# Fitting a minibinder to a strand and helix of a Streptomyces DUF6919 protein

The surface covered on this target, a DUF6919 domain-containing protein from Streptomyces, centres on an exposed beta strand. A helix and neighbouring strands form a largely nonpolar patch on one side, and a short helix and loop lie on the other. The 70-residue minibinder pairs its second strand with the exposed one and lays its helices alongside.

Target sequence: MYRCSPRPGYVTTCSQPGFAGTGADGLWWEQRAAVELVVTDHTLLPRLLGAARAAGMLVRVNDHRRGGVQDEPVVVTTRDGEPVTAFGGRIGRADMAIQWAGLDRGLYDQVAHGTYVSIAAPEYGPAG

Starting binder: MIYEKDDKVFFVFTSEEVEELFKLFGGNPEAILYFLIYQGAEAAERAKEGKEDPEDIFKESFSLLKSRLR

Here is the predicted structure of the unmutated complex.
């Protein structure tokens, strides 16, 4: 723990609103409201997961430093019914290094040790 | 706090800020999650327009939330 710096707790990396409608390409687009984040203060992980469960959200949890069986990613965006974007996929070590390249060493160590959580609304559309 | 890299914007909430969020939203877990979802999406959109400092957007969003929840 850094004595001179605030401790990071959550680092949000990607988010999108819920949406359903015709896009600029003339095709039907649907999005779940969704966020992907890294939990860097692990004492705050149960609070996040408890909130997601209580809200009925779709959740994926990854510790990319450890192996194991992973659930399939959650599709969060479709176009004419075809998947476009999914959250909650596993990130390999090389891709993690690319994602966080150039980050301050202290913050990099925090996100590299973090638990990656993806949370998505159970339904597509702006209801979320 | 906001961290930018390669046209991506990352929002860093300190442990203290996270505790404050749970305190402010204590009885409404859905509201906490949608704050994380929409605050990030809104701030990223405003930063892309190039009109505002991303750090100021982050601070403003958090401050406005506190005032609304009393």

All structures and shifts in binding here are computed, with nothing measured. A script makes each candidate by changing the running best, and every change is in the binder.

## The first helix and the target's Arg47

The first candidate carries p.Phe22Leu, replacing a ring that rests against the target's Tyr10 and Arg47. When you put this change into the binder, predicted affinity falls sharply. No reliable bound arrangement emerges, so there are no new contacts to inspect. The starting interface may depend on the ring's broad surface, which leucine cannot fully supply.

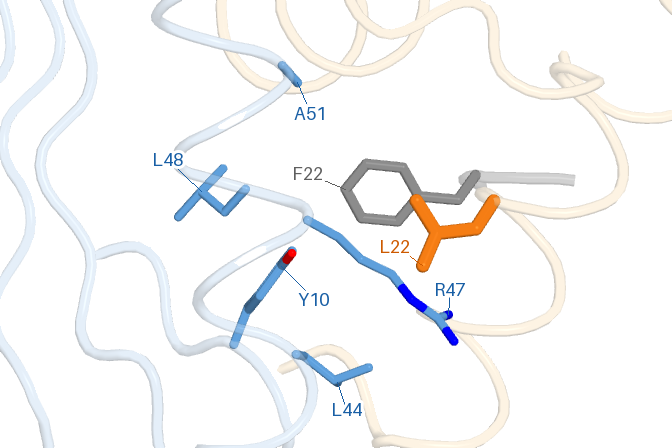
The p.Phe22Leu site, with the old side chain gray, the new one orange, and target residues including Tyr10, Arg47 and Leu48 blue. In every panel, a dashed line is a polar contact in that particular model; the description keeps to bonds found in a majority of the models.

Next is p.Glu19Gln, at a glutamate that lies against the target's Leu44 and forms a salt bridge with its Arg47. Following this change, the complex shows essentially unchanged predicted binding, and the starting design stays. Glutamine loses the salt bridge and only grazes Leu44, while binder Phe13 gains contact with target Tyr10. The charge pair probably contributes little, as is common where water competes for both partners.

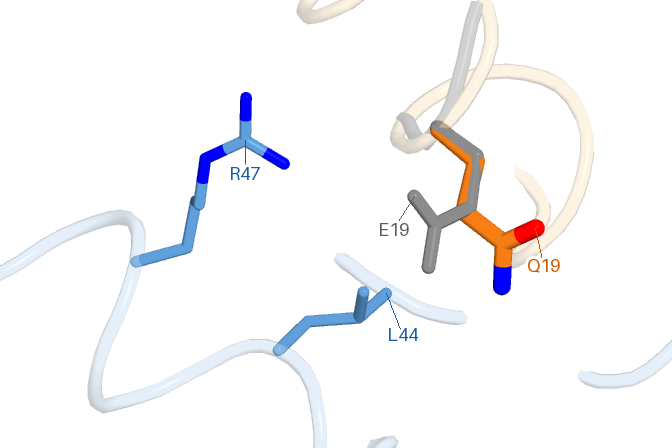
The p.Glu19Gln change beside target Leu44 and Arg47.

## Along the target's sheet

In the second helix, p.Ile37Tyr replaces a residue that sits on target Ala33, Ala34 and Val35 and hydrogen-bonds through its backbone to target Ser15. This candidate is predicted to underperform the running best by a wide margin. Its placement on the target is uncertain, but a long, rigid tyrosine plausibly needs more room than this site offers.

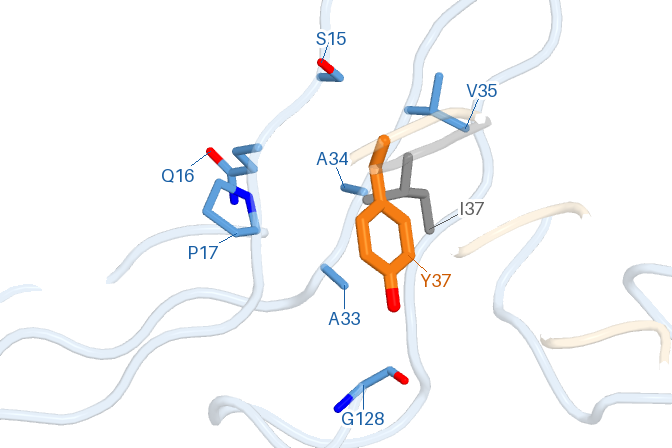
The p.Ile37Tyr change among target residues including Ser15, Ala33, Ala34 and Val35.

The next candidate combines p.Phe13Ile and p.Leu36Asn. Binder Phe13 pairs its backbone with target Gly9 and Tyr10 and touches Thr12, while binder Leu36 leans on that same Tyr10. In the calculation, the pair appears to compromise binding severely, leaving no dependable model of the complex. Removing a ring and putting a polar amide at a packing position could each be costly, and this candidate cannot separate them.

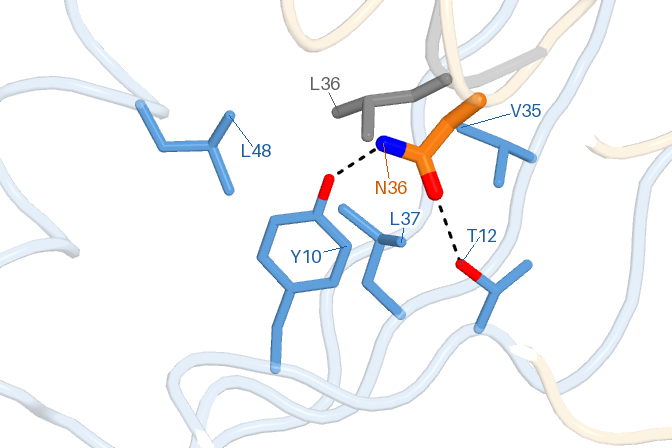
The p.Leu36Asn change with target Tyr10, Thr12, Val35, Leu37 and Leu48.

With p.Gly40His, a side chain appears where the second helix only brushes target Ser15. This variant behaves as an improved binder in the prediction and becomes the running best. Histidine lies along target Thr12, Thr13, Cys14 and Ser15, and hydrogen-bonds to Thr12. It likely fills space that glycine leaves empty, with a polar ring suited to a stretch rich in hydroxyl groups. Replacing glycine may also steady the helix.

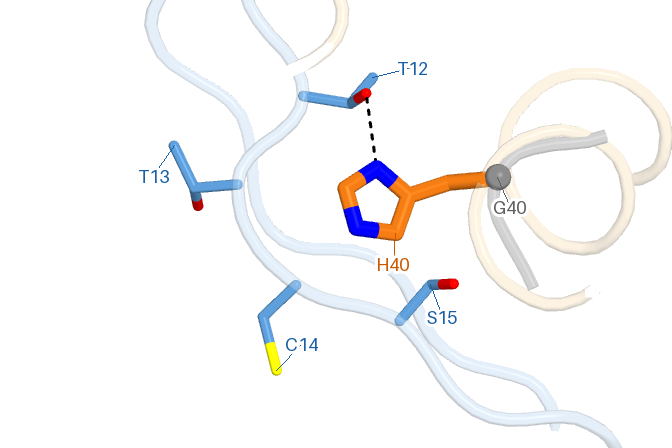
The p.Gly40His change alongside target Thr12, Thr13, Cys14 and Ser15.

Then comes p.Phe13Val, at the strand position paired with target Gly9 and Tyr10. Set against the running best, this variant is expected to bind far more weakly. No trustworthy docked structure results. Valine has the same backbone hydrogen-bonding groups and generally suits strands, so the lost aromatic bulk is the likelier cause.

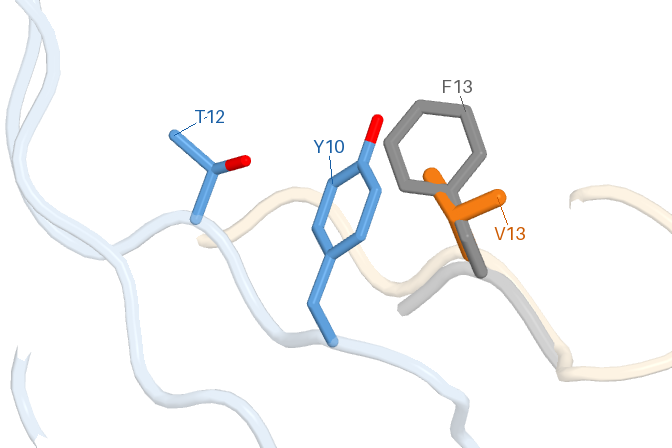
The p.Phe13Val change near target Tyr10 and Thr12.

Both binder strands change with p.Tyr3Ile and p.Phe11Val. The tyrosine contacts target Leu103, and the phenylalanine pairs its backbone with target Thr12. Put both changes into the binder and computed affinity rises, so both are carried forward. The new residues keep those same contacts, which leaves the gain unexplained. Beta-branched side chains may favour the strand conformation, but neither change can be credited alone.

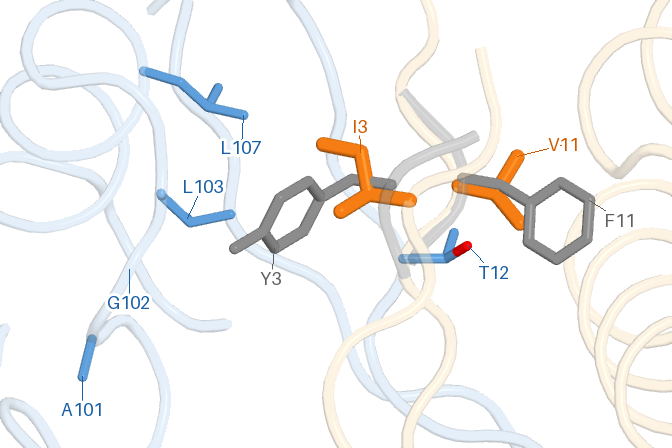
The p.Tyr3Ile and p.Phe11Val changes with target residues including Thr12, Ala101 and Leu103.

## The contact face of the second helix

The change p.Leu33Ile reshapes a side chain that currently touches target Ala52, Met57 and Ile119. Following the swap, the modelled complex shows improved binding, making this the running best. Isoleucine keeps those partners and adds target Ala51, a contact leucine made in the starting design. Since the two residues are isomers, the benefit probably comes from a closer match of shape to this nonpolar patch.

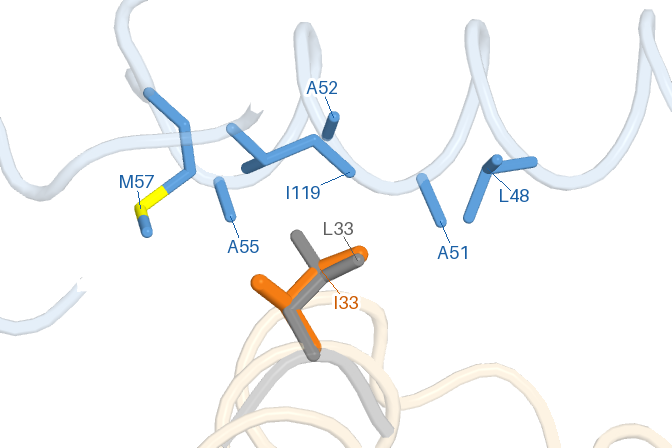
The p.Leu33Ile change among target residues including Ala51, Ala52, Met57 and Ile119.

Next, p.Glu30Lys and p.Ala41Lys arrive together. The glutamate hardly reaches target Ala55, and the alanine's backbone hydrogen-bonds to target Ser15. The pair is predicted to outperform the running best and is kept. Binder Lys30 now rests on Ala55, while binder Lys41 retains the backbone bond and reaches target Pro17. Nearby, binder His40 switches its hydrogen bond from target Thr12 to Ser15, and binder Ile37 loses its own bond to that serine.

Neither lysine forms a salt bridge, so their long hydrocarbon stems may be supplying useful packing. How the benefit divides between them is unknown.

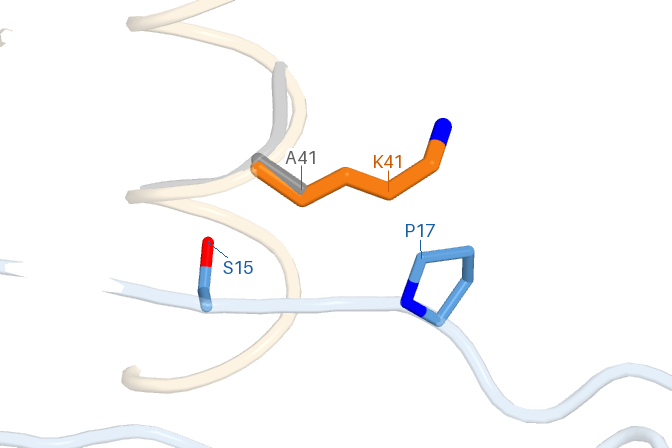
The p.Ala41Lys change beside target Ser15 and Pro17.

## The pairing strand and the adjoining helix

The change p.Phe13Val returns on this newer background, where the ring lies against target Tyr10 and the backbone pairs with Gly9 and Tyr10. Going by the prediction, it appears to compromise binding and is dropped. Valine keeps the backbone bonds and touches Tyr10, but its neighbours rearrange. Binder Val18, Phe22 and Lys30 lose their respective contacts with target Gly9, Tyr10 and Ala55, although other contacts form. The ring may help position the surrounding side chains, and the milder penalty this time suggests a more forgiving interface.

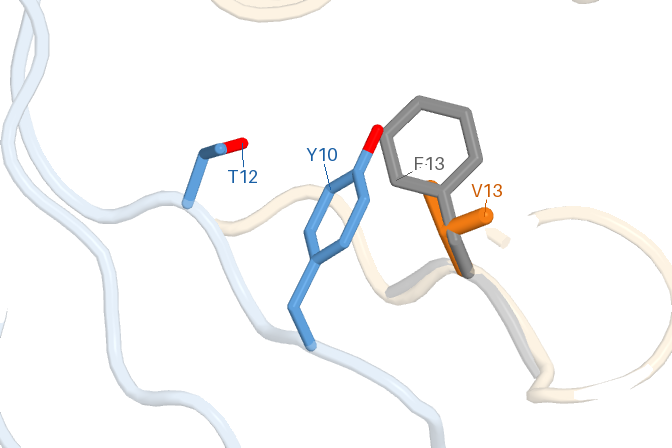
The p.Phe13Val change with target Tyr10 and Thr12.

Another candidate joins p.Lys8Gln with p.Phe10Leu. The lysine skims target Gln99, and the phenylalanine sits against target Thr13 and Trp100. In the model, this variant behaves much like the running best and is not adopted. Gln8 of the binder hydrogen-bonds to the backbone of target Thr13, and the leucine keeps the ring's partners while adding target Leu103. However, binder Ile3 loses Leu103, and binder Lys5 trades its bond to the backbone of target Ile98 for contact with Trp100. Gains and losses may simply cancel.

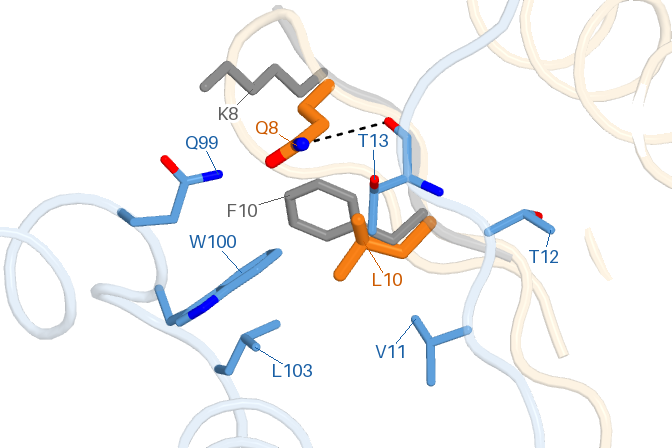
The p.Phe10Leu and p.Lys8Gln changes with target residues including Thr13, Gln99, Trp100 and Leu103.

Taken alone, p.Lys8Gln replaces just the lysine that skims target Gln99. Compared with the running best, the variant is expected to bind about equally, so lysine stays. Glutamine makes the same glancing contact and lacks the bond to target Thr13, suggesting that this position contributes little.

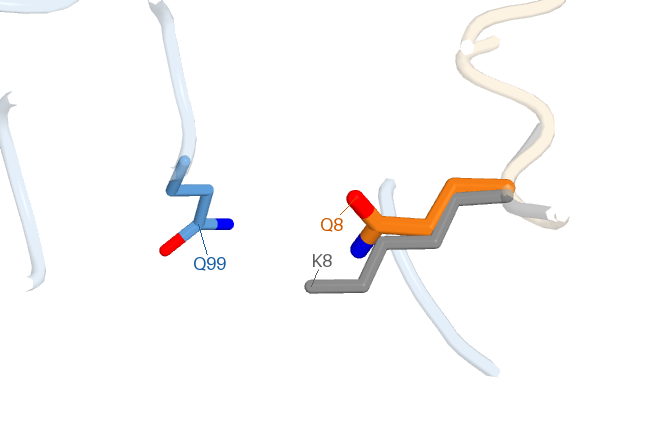
The p.Lys8Gln change next to target Gln99.

In the first helix, p.Lys23Glu reverses the charge of a residue with no persistent target contact. When you make this change, predicted affinity holds, and the running best stands. Glutamate finds no steady partner either, which probably explains the indifference. Binder Tyr34 gains a hydrogen bond to the backbone of target Gly128, without evident benefit.

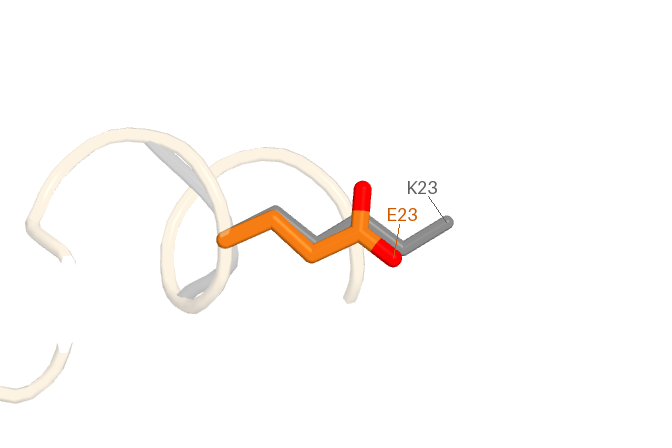
The p.Lys23Glu change, with no target residue near enough to draw.

The following candidate carries p.Val9Pro and p.Phe22Tyr. The valine lightly touches target Thr12 and Thr13, while the phenylalanine rests on target Tyr10 and Arg47. With both in place, the complex shows impaired binding in the prediction, and neither is kept. Proline makes the same faint contacts. Tyrosine retains the ring's partners and adds hydrogen bonds to target Tyr10 and the backbone of Leu48.

Extra hydrogen bonds therefore do not guarantee a better design. Proline lacks a backbone NH and may distort the strand, or the new hydroxyl may not repay the cost of shedding water.

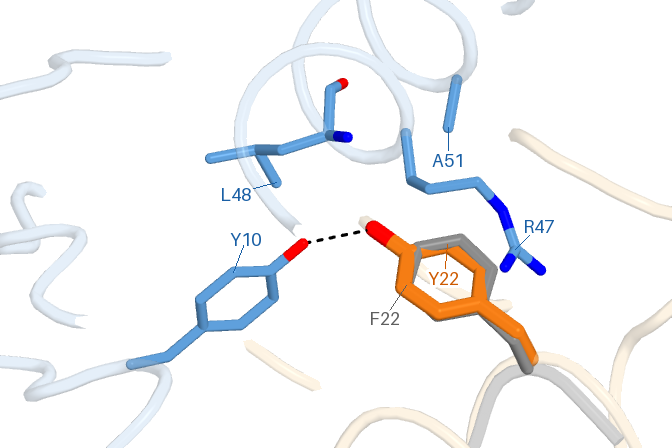
The p.Phe22Tyr change among target Tyr10, Arg47, Leu48 and Ala51.

Now p.Phe10Leu accompanies p.Phe13Val, replacing the ring on target Thr13 and Trp100 and the ring on target Tyr10. This combination is computed to underperform the running best. The leucine extends its contacts to target Val11 and Leu103, while the valine keeps its backbone bonds but no longer packs against Tyr10. Binder Ile3, Lys5 and Val18 also lose contacts. The valine is the likelier culprit, since it lowers predicted binding on its own.

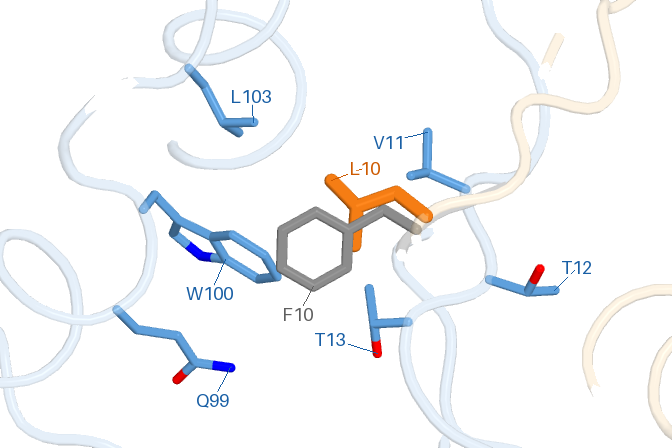
The p.Phe10Leu change with target residues including Val11, Thr13, Trp100 and Leu103.

With p.Phe13Ala, the ring against target Tyr10 shrinks to a methyl group. According to the model, this appears to weaken binding, so phenylalanine remains. Alanine preserves the strand pairing and some contact with Tyr10, yet binder Val18, Phe22 and Lys30 lose the same contacts as with valine alone. That repeated pattern supports the idea that the ring organises the packing around it.

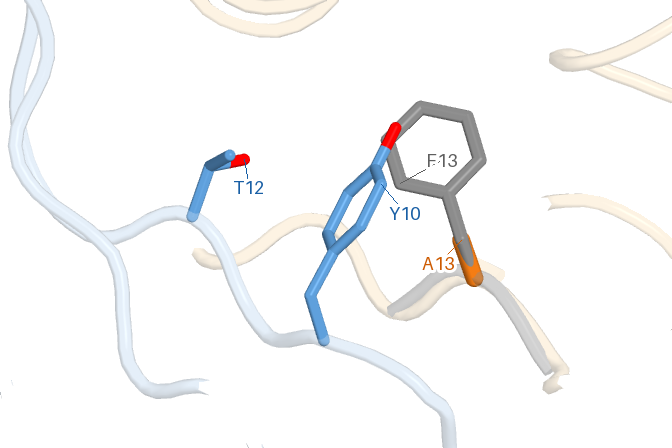
The p.Phe13Ala change near target Tyr10 and Thr12.

A further candidate pairs p.Lys8Gln, at the lysine grazing target Gln99, with p.Phe22Leu, at the ring on target Tyr10 and Arg47. The variant behaves as roughly equivalent to the running best in predicted binding and does not replace it. Glutamine still grazes Gln99, leucine keeps Arg47 but loses Tyr10, and binder Ser15 gains packing against target Asp41.

The same leucine is heavily penalised in the starting design. Because p.Lys8Gln is neutral alone, the changes accumulated since then probably make the ring dispensable, though help from the glutamine cannot be excluded.

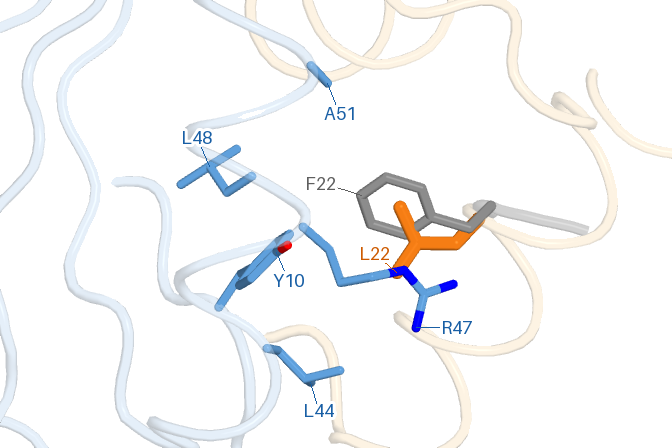
The p.Phe22Leu change with target Tyr10, Leu44, Arg47, Leu48 and Ala51.

## The whole interface

The best design overall carries p.Tyr3Ile, p.Phe11Val, p.Glu30Lys, p.Leu33Ile, p.Gly40His and p.Ala41Lys. It is predicted to bind far better than the start, with a confidently modelled interface.

Final binder: MIIEKDDKVFVVFTSEEVEELFKLFGGNPKAIIYFLIYQHKEAAERAKEGKEDPEDIFKESFSLLKSRLR

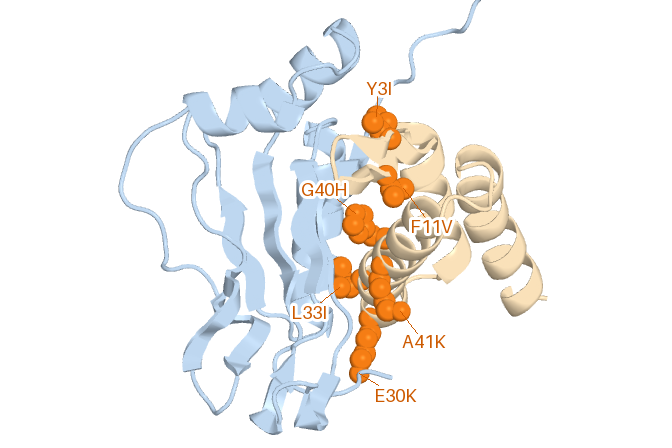
The final complex, with the target pale blue, the binder pale orange, and side chains that differ from the start shown as orange spheres.

The predictions favour a binder strand whose positions 11 and 13 pair with the target's Gly9, Tyr10 and Thr12. Keep phenylalanine at binder position 13, since every candidate with a smaller residue there fares worse, even when the backbone bonds survive. Isoleucine at 3 and valine at 11 are favoured as a pair.

On the binder's second helix, the predictions favour isoleucine at 33 for the nonpolar patch around target Met57, isoleucine over tyrosine at 37, and histidine at 40 to cover the target strand from Thr12 to Ser15. Lysines at binder positions 30 and 41 help when introduced together. Phenylalanine is the safer choice at 22, although leucine appears tolerable in the improved interface.

The charges at binder positions 8, 19 and 23 seem to matter little for the changes tried. Proline at 9, tyrosine at 22 and asparagine at 36 are worth avoiding, with the caveat that each is seen only alongside another change.